# Shaping a nanobody interface against a bacterial STAS domain-containing protein

Target sequence: MIHVKERVLNGGTIAVMVDGVLDEAGVMVLKDVFGQHLPEKRKVLLDLEGVVHVTREGIGFLYEIREAVNITNLPEFVKLETRARKI

Starting nanobody sequence: QVQLQESGGGLVQAGGSLRLSCAASGSIGDDAVMGWYRQAPGKQREFVAISKGRLLLDAGSVKGRFTISRDNAKNTVYLQMNSLEPEDTAVYYCNVGVGTQRYWGQGTQVTVSA

Co-folded model of the target and the binder:
């Protein structure tokens, strides 16, 4: 289960903070969040500090958005699984 | 200044397909966000799909039935809508973000009958 929280930072950047498991359902939630913010010419920061697990679908999604969304606090267990994919 | 020309809406039976097109005039750059939104009567406008660079992103609500594509040489974005359901009935709006400006099309009606 995923919980998503949004905050506006200085300069208008939208911080999207995620807790829980980034799976297929979580990807669908994030798609809707990013679909609302990316066209508004806002920088989007995806903060994964609260993520405890990422499924294969979640990893694939992170790879797809890596050039459009600034990903931060990527957990070490995800880094180990994605070394060849450069997230 | 960017002007948008939408086409492809109409009436279709459930299970059918439609392809929406939106051509943008002027230079919009490869980093422009082009996309589709829809608004059904009595509901708020919702995200359908966007294209930004190599990213193609579709809403969960369309259940993978819609495919966005983009032809940068023609400054045109397309929405291929398959397996249409009556719940897809809405006015579909093209949107383009260029620099600090966002441009909206006039909307095209898509009506899906049982």
């Amino acid at each position: 289960m995923i919980h998503v929280k949004e905050r506006v930072l200085n300069g208008g950047t939208i911080a999207v903070m995620v807790d829980g498991v980034l799976d297929e359902a979580g990807v669908m939630v994030l798609k809707d969040v990013f679909g609302q913010h990316l066209p508004e010419k806002r920088k989007v920061l995806l903060d994964l500090e609260g993520v405890v697990h990422v499924t294969r679908e979640g990893i694939g999604f992170l790879y797809e958005i890596r050039e459009a969304v600034n990903i931060t606090n990527l957990p070490e267990f995800v880094k180990l699984e994605t070394r060849a994919r450069k997230i | 200044q960017v002007q948008l020309q939408e086409s492809g809406g109409g009436l279709v039976q459930a299970g059918g397909s439609l392809r929406l097109s939106c051509a943008a005039s002027g230079s919009i750059g490869d980093d422009a966000v082009m996309g589709w939104y829809r608004q059904a009567p009595g509901k708020q406008r919702e995200f359908v799909a966007i294209s930004k660079g190599r990213l193609l992103l579709d809403a969960g609500s369309v259940k993978g039935r819609f495919t966005i594509s983009r032809d940068n040489a023609k400054n045109t974005v397309y929405l291929q809508m398959n397996s249409l359901e009556p719940e897809d009935t809405a006015v579909y709006y093209c949107n383009v973000g260029v620099g600090t400006q966002r441009y909206w099309g006039q909307g095209t009606q898509v009506t899906v009958s049982a």

The site was a mostly helical surface of the target. The nanobody's CDR2 lay against nonpolar target residues, including F34, L38, F61 and I65, and formed salt bridges with target K31 and E67. Its framework met target D32 and G35, CDR1 touched target P39, and CDR3 reached along target P39 to K41.

All structures and binding effects described here were model predictions, and experiments might show something different. Numbering is sequential along each chain and follows no antibody scheme. In each round, a script made replacements in the running best, the top-ranked nanobody up to that point.

## CDR2 and CDR3 around target L38, P39 and A68

Round 1 tried L55T/R102W. Binder L55 had rested against target E64 and I65, while binder R102 had touched target P39 and E40 and hydrogen-bonded to the proline's backbone. The result was a large predicted loss. The variant could not be placed reliably on the target, so its contacts offered no explanation, and either replacement could have been responsible.

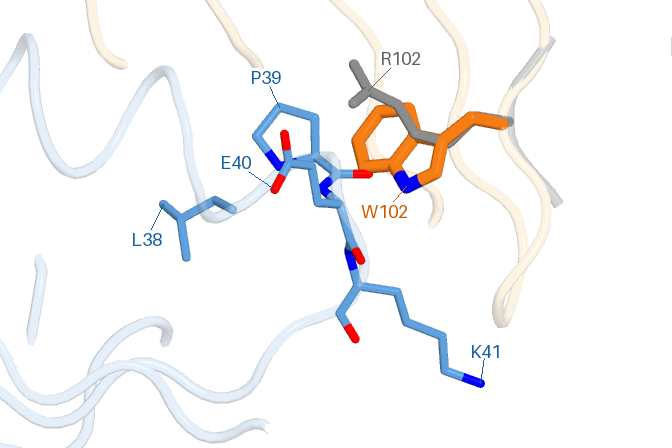
R102W, laid onto the earlier design's pose near target L38 to K41, with the old side chain gray, the new one orange and target residues blue. These views use one predicted model apiece and draw its polar contacts as dashes; only those that persist from model to model count as bonds in the text.

Round 2 introduced K52Y/V98A. Binder K52 had only grazed target A68, and binder V98 had made no lasting contact. The pair gave a large predicted gain and became the running best. The tyrosine packed against target L38 and A68, while the alanine brushed target K41. Binder V33 also reached target L38, although binder I50 left target P39. An aromatic ring probably covered this nonpolar patch better than a charged lysine, but the effects of the two replacements were not separated.

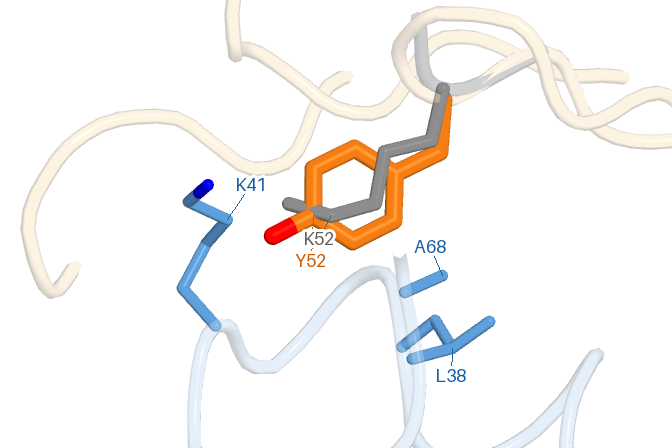
K52Y beside target L38, K41 and A68.

In round 3, R54K/A98V altered an arginine salt-bridged to target E67 and the alanine that brushed target K41. This was expected to reduce affinity and was set aside. Neither new side chain held a steady contact, although binder Y52 now touched target K41. Lysine may have lacked the reach of arginine's broad guanidinium group, and the returning valine may also have contributed.

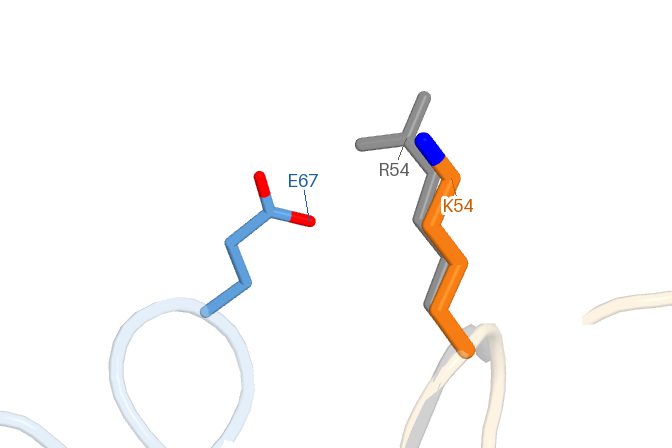
R54K beside target E67.

Round 4 combined Y52R/R102H. The tyrosine had covered target L38 and A68, and the arginine had leaned on target P39. A large predicted loss followed, with no dependable model of the complex. Putting a charge back beside the nonpolar patch was a plausible cause, though the histidine could not be excluded.

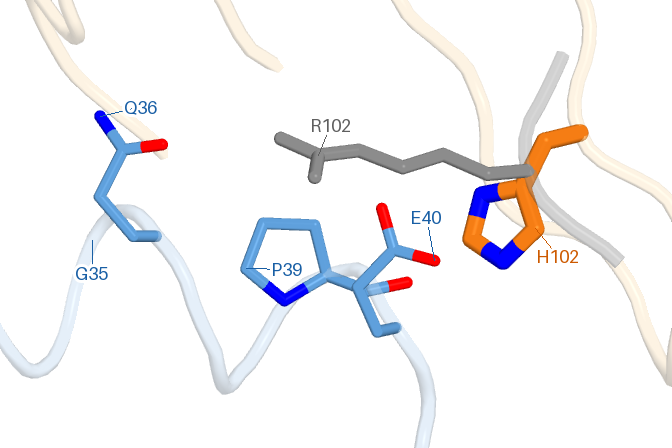
R102H near target G35, Q36, P39 and E40.

Round 5 made G99E/R102Q, where the glycine had skimmed target K41 and the arginine had rested on target P39. The combination was expected to enhance affinity and was carried forward. Glutamine kept the proline contact, and glutamate lightly touched target E40 and K41. Both replacements made CDR3 less positive, which may have suited the nearby target lysine, although the glutamate formed no salt bridge in this model.

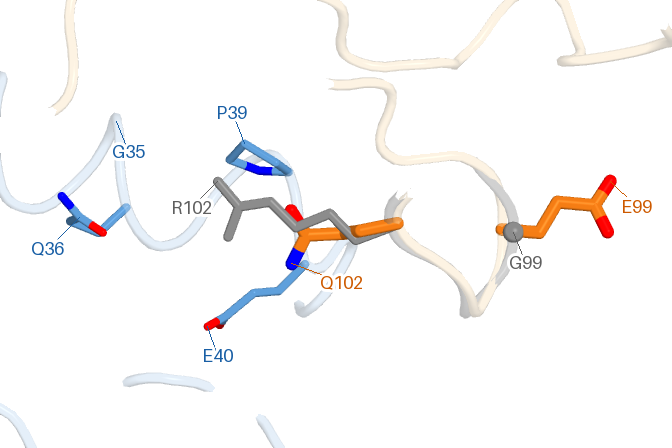
G99E and R102Q with target G35, Q36, P39 and E40.

Round 6 tested Y52L/A98V, replacing the ring on target L38 and A68 and the alanine near target K41. The predicted loss was large. Leucine missed target L38 and only grazed A68, while valine brushed target K41 much as alanine had. Nonpolar character alone therefore seemed insufficient at binder position 52, where the ring's reach probably mattered, though the valine again complicated the comparison.

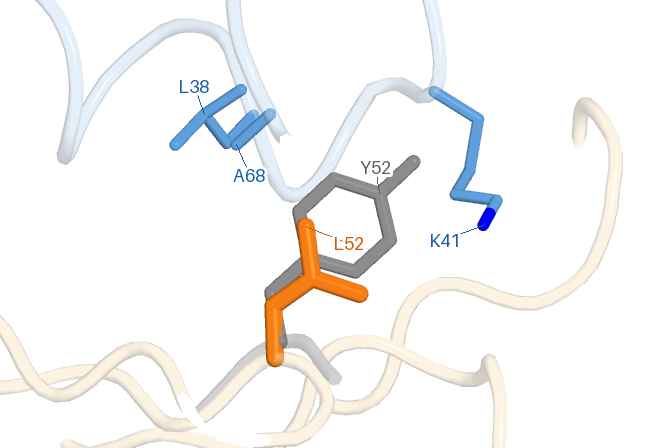
Y52L beside target L38, K41 and A68.

## CDR1 and CDR3 at target K41

Round 7 brought in D31S/G97S. Binder D31 had held target K41 through a salt bridge and a backbone hydrogen bond, and binder G97 had made glancing contact with target P39 and K41. The pair was expected to reduce affinity greatly. Binder S31 kept only a faint touch on the lysine. Binder S97 pressed against target P39 and K41 and hydrogen-bonded to the proline's backbone, but binder V33 and F47 lost their respective contacts with target L38 and K31. Both the missing charge pair and the disturbed packing could have mattered.

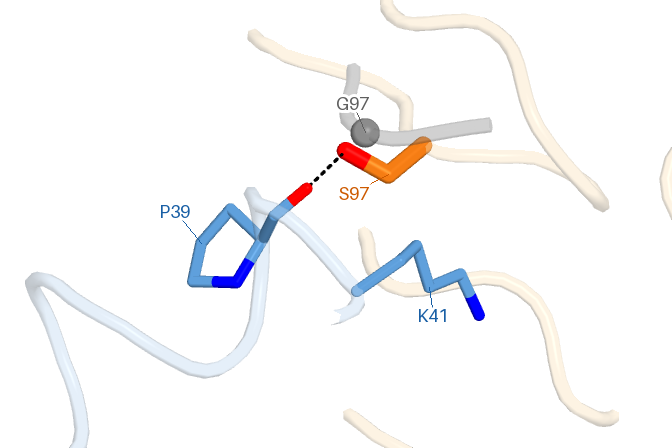
G97S beside target P39 and K41.

Round 8 made the single replacement G97V, at the glycine lying lightly against target P39 and K41. It produced a large predicted loss. Valine packed against both, binder I50 regained target P39, and binder G60 made a backbone hydrogen bond to target D32. However, binder D31 lost its salt bridge, and binder V33 and F47 lost the same contacts as in round 7. A side chain here seemed to act as a wedge, shifting how the nanobody sat.

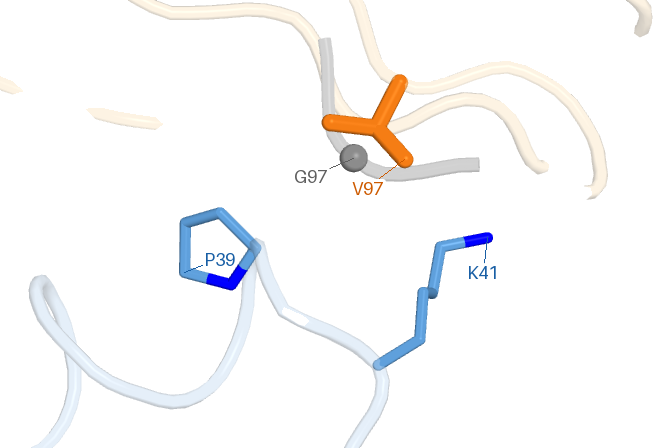
G97V beside target P39 and K41.

## CDR2 and the neighbouring loops along the target helices

Round 9 examined R54K/D58Q. In the running best, binder R54 had only skirted target E67, whereas binder D58 had formed a salt bridge with target K31. The outcome was a predicted loss. Each new side chain made only marginal contact with its predecessor's partner. Removing the aspartate's charge was the more visible explanation, although R54K had also been part of the loss in round 3.

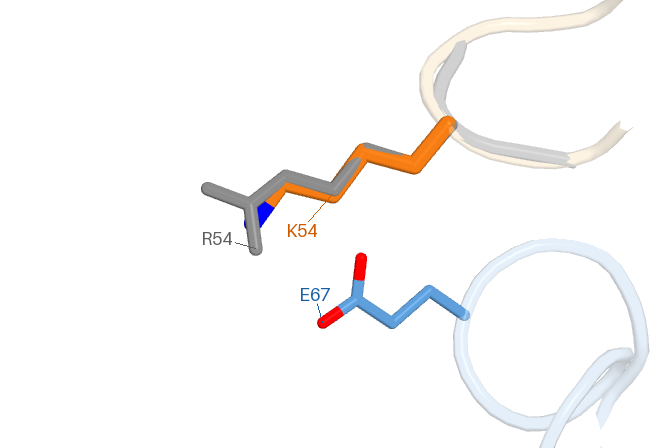
R54K near target E67.

In round 10, I50L/N95V changed an isoleucine resting on target L38 and an asparagine just touching target P39. The variant was expected to reduce affinity. Leucine reached both target L38 and P39, binder Y37 also met the proline, and valine made no steady contact. The added packing did not explain the result.

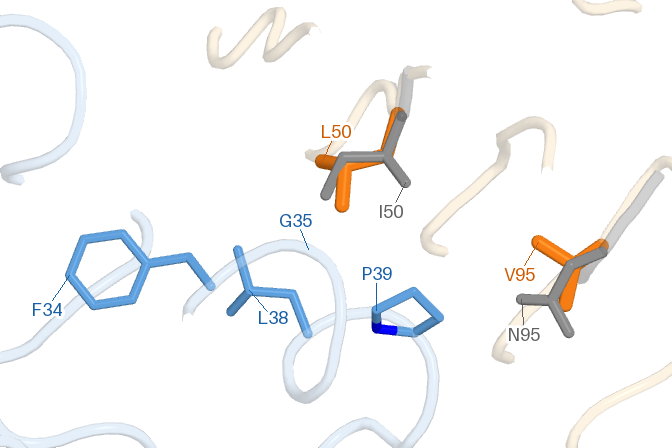
I50L and N95V with target F34, G35, L38 and P39.

Round 11 paired L57F/E99N. Binder L57 had nestled among target K31, F34 and F61, and binder E99 had brushed target E40 and K41. A large predicted loss resulted. Phenylalanine kept target K31 and F34 but exchanged F61 for L38, and asparagine found no stable partner. The rigid ring may have fitted poorly in the leucine's space, with the lost negative charge a possible further cost.

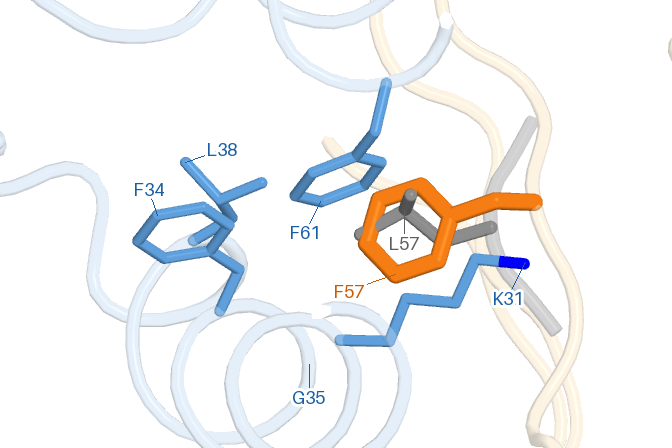
L57F among target K31, F34, G35, L38 and F61.

Round 12 tried D31K/A98W. Both original residues had faced target K41, the aspartate with a salt bridge and backbone hydrogen bond, the alanine with a light touch. Affinity was expected to fall sharply, and no trustworthy bound arrangement emerged. Repulsion between lysines and crowding by tryptophan were both reasonable guesses.

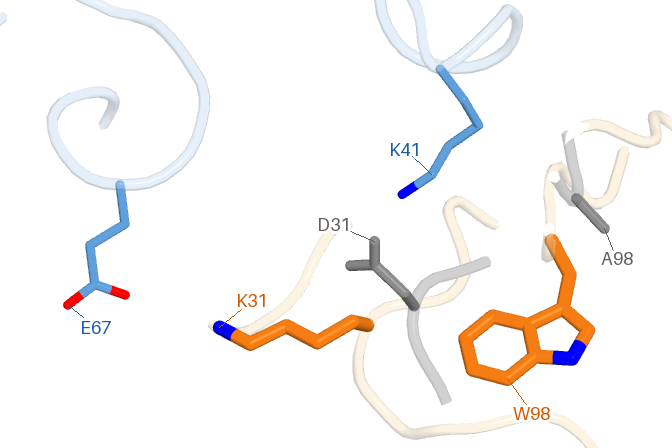
D31K and A98W with target K41 and E67.

Round 13 took L57F alone, again replacing the leucine set among target K31, F34 and F61. The predicted loss was large. The ring lay against target K31 and L38, without the packing on F34 and F61, and a new backbone hydrogen bond between binder D58 and target K31 did not compensate. This replacement was thus enough to account for round 11. Both variants lost target F61, suggesting that leucine's branched shape fitted where a flat ring could not.

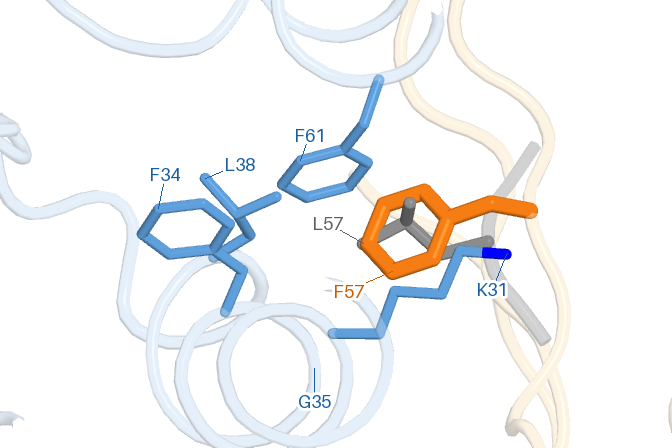
L57F with target K31, F34, G35, L38 and F61.

## CDR3 along target P39 to K41

Round 14 isolated G97S, at the glycine that skimmed target P39 and K41. It was expected to reduce affinity greatly. Serine packed against the proline and hydrogen-bonded to its backbone, yet binder V33 again parted from target L38. Every replacement of binder G97 had broken that contact, so a local hydrogen bond apparently could not repay the loss of glycine's close fit or backbone freedom.

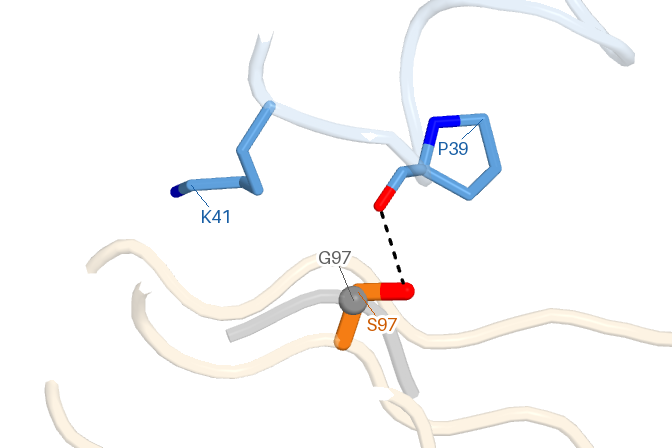
G97S near target P39 and K41.

Round 15 introduced N95P/A98T, at residues that had lightly touched target P39 and K41, respectively. This brought a large predicted loss. The new proline held no steady contact, and threonine only grazed the lysine. Binder Q102 left target P39, while binder Y37 gained it and binder L55 reached target A68. Proline's constrained backbone may have distorted the base of CDR3, or the branched threonine may have altered the loop.

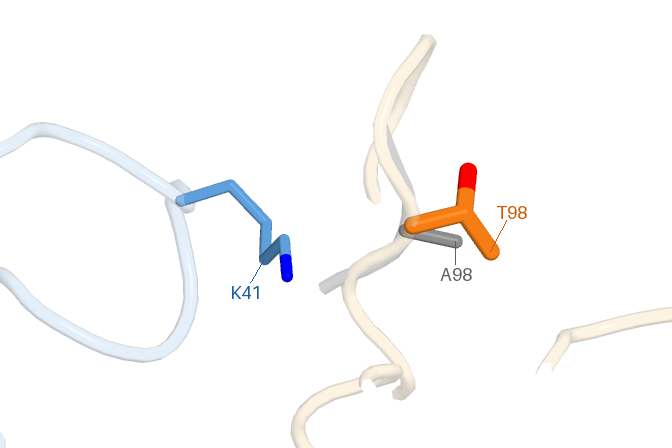
A98T beside target K41.

Round 16 made Q101G, at a glutamine with no persistent target contact. The result was a predicted gain, and the variant became the running best. Glycine made no steady contact either, but binder E99 now formed a salt bridge with target K41. The benefit was probably indirect, with a more permissive backbone letting CDR3 settle differently.

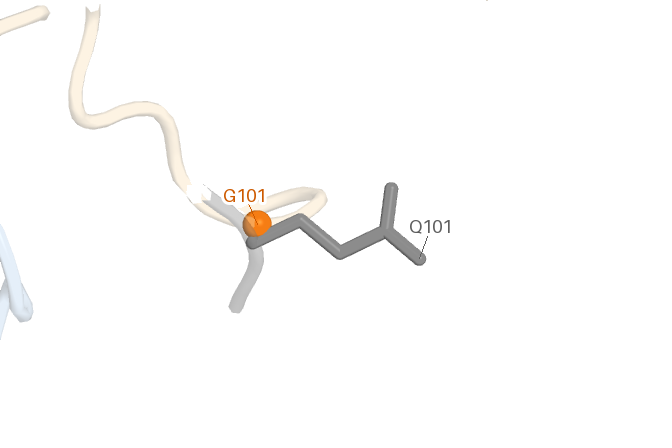
Q101G, with no target residue near enough to be drawn.

Round 17 tested E99D, shortening the side chain that lay against target K41 and formed a salt bridge with it. Predicted affinity was essentially unchanged, and the running best kept its glutamate. Aspartate only brushed the lysine. The salt bridge therefore seemed dispensable and was unlikely to explain round 16 by itself; a nearby negative charge may have been enough.

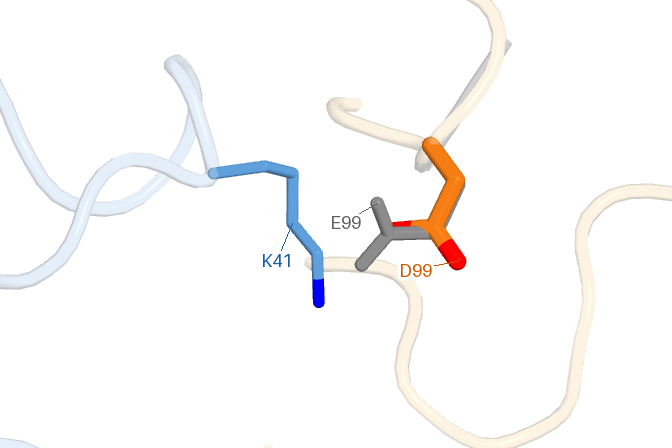
E99D beside target K41.

In round 18, Q102N shortened the glutamine resting on target P39. It was expected to reduce affinity and was not kept. Asparagine hydrogen-bonded to the proline's backbone but no longer packed against it, suggesting that the surface contact allowed by glutamine's extra methylene was worth more.

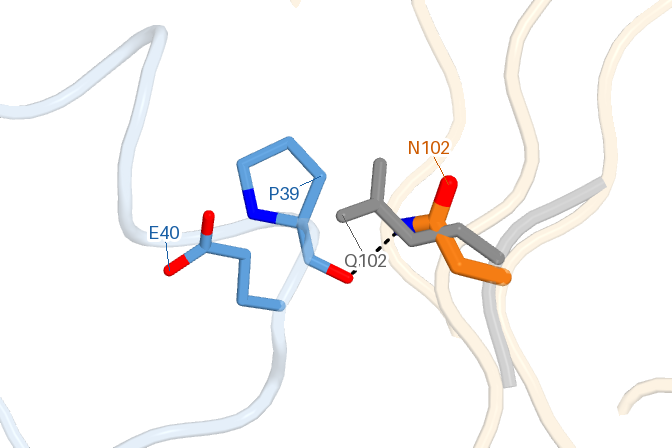
Q102N beside target P39 and E40.

## The whole interface

The best design overall came from round 16 and carried K52Y/V98A/G99E/Q101G/R102Q. It showed a large predicted gain over the starting nanobody, with a confidently modelled interface.

Final nanobody sequence: QVQLQESGGGLVQAGGSLRLSCAASGSIGDDAVMGWYRQAPGKQREFVAISYGRLLLDAGSVKGRFTISRDNAKNTVYLQMNSLEPEDTAVYYCNVGAETGQYWGQGTQVTVSA

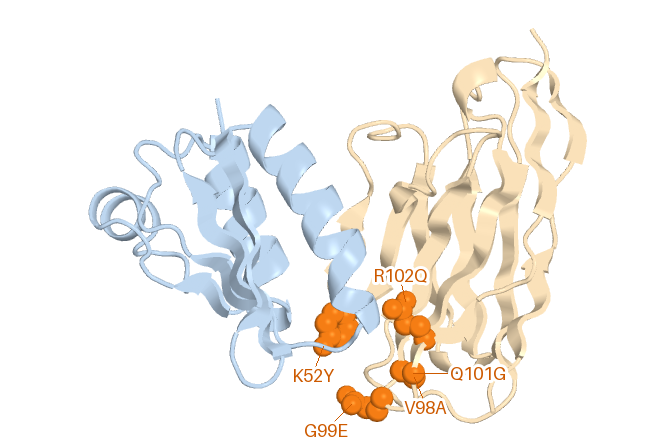
The final complex, with the target pale blue, the binder pale orange and the side chains that differ from the start as orange spheres.

The predictions favored a closely fitted nonpolar centre. Binder V33, I50 and Y52 gathered around target L38, with the tyrosine's ring extending to target A68. Binder L55 lay along target E64 and I65, and leucine was preferred to phenylalanine at binder position 57, although its packing in the final model was confined to target K31. Binder Y37 and F47 met target G35 but were never varied.

Around this centre, the favored design carried complementary charges: binder D31 and E99 toward target K41, binder D58 toward target K31, binder R54 toward target E67 despite nearby target R66, and binder K63 toward target E24 and E57. Among these, only binder position 99 was varied alone, and either acid served. Elsewhere in CDR3, the predictions favored glycine at 97 and 101, glutamine at 102 against target P39 and, less certainly, alanine at 98.

The clearest things to avoid in the binder were a side chain at 97, phenylalanine at 57 and asparagine at 102. Paired replacements also argued, more tentatively, against losing the ring at 52, the arginine at 54 or the acids at 31 and 58, and against proline at 95 or bulk at 98. On this surface, the predictions repeatedly favored keeping the existing packing over adding a hydrogen bond at its expense.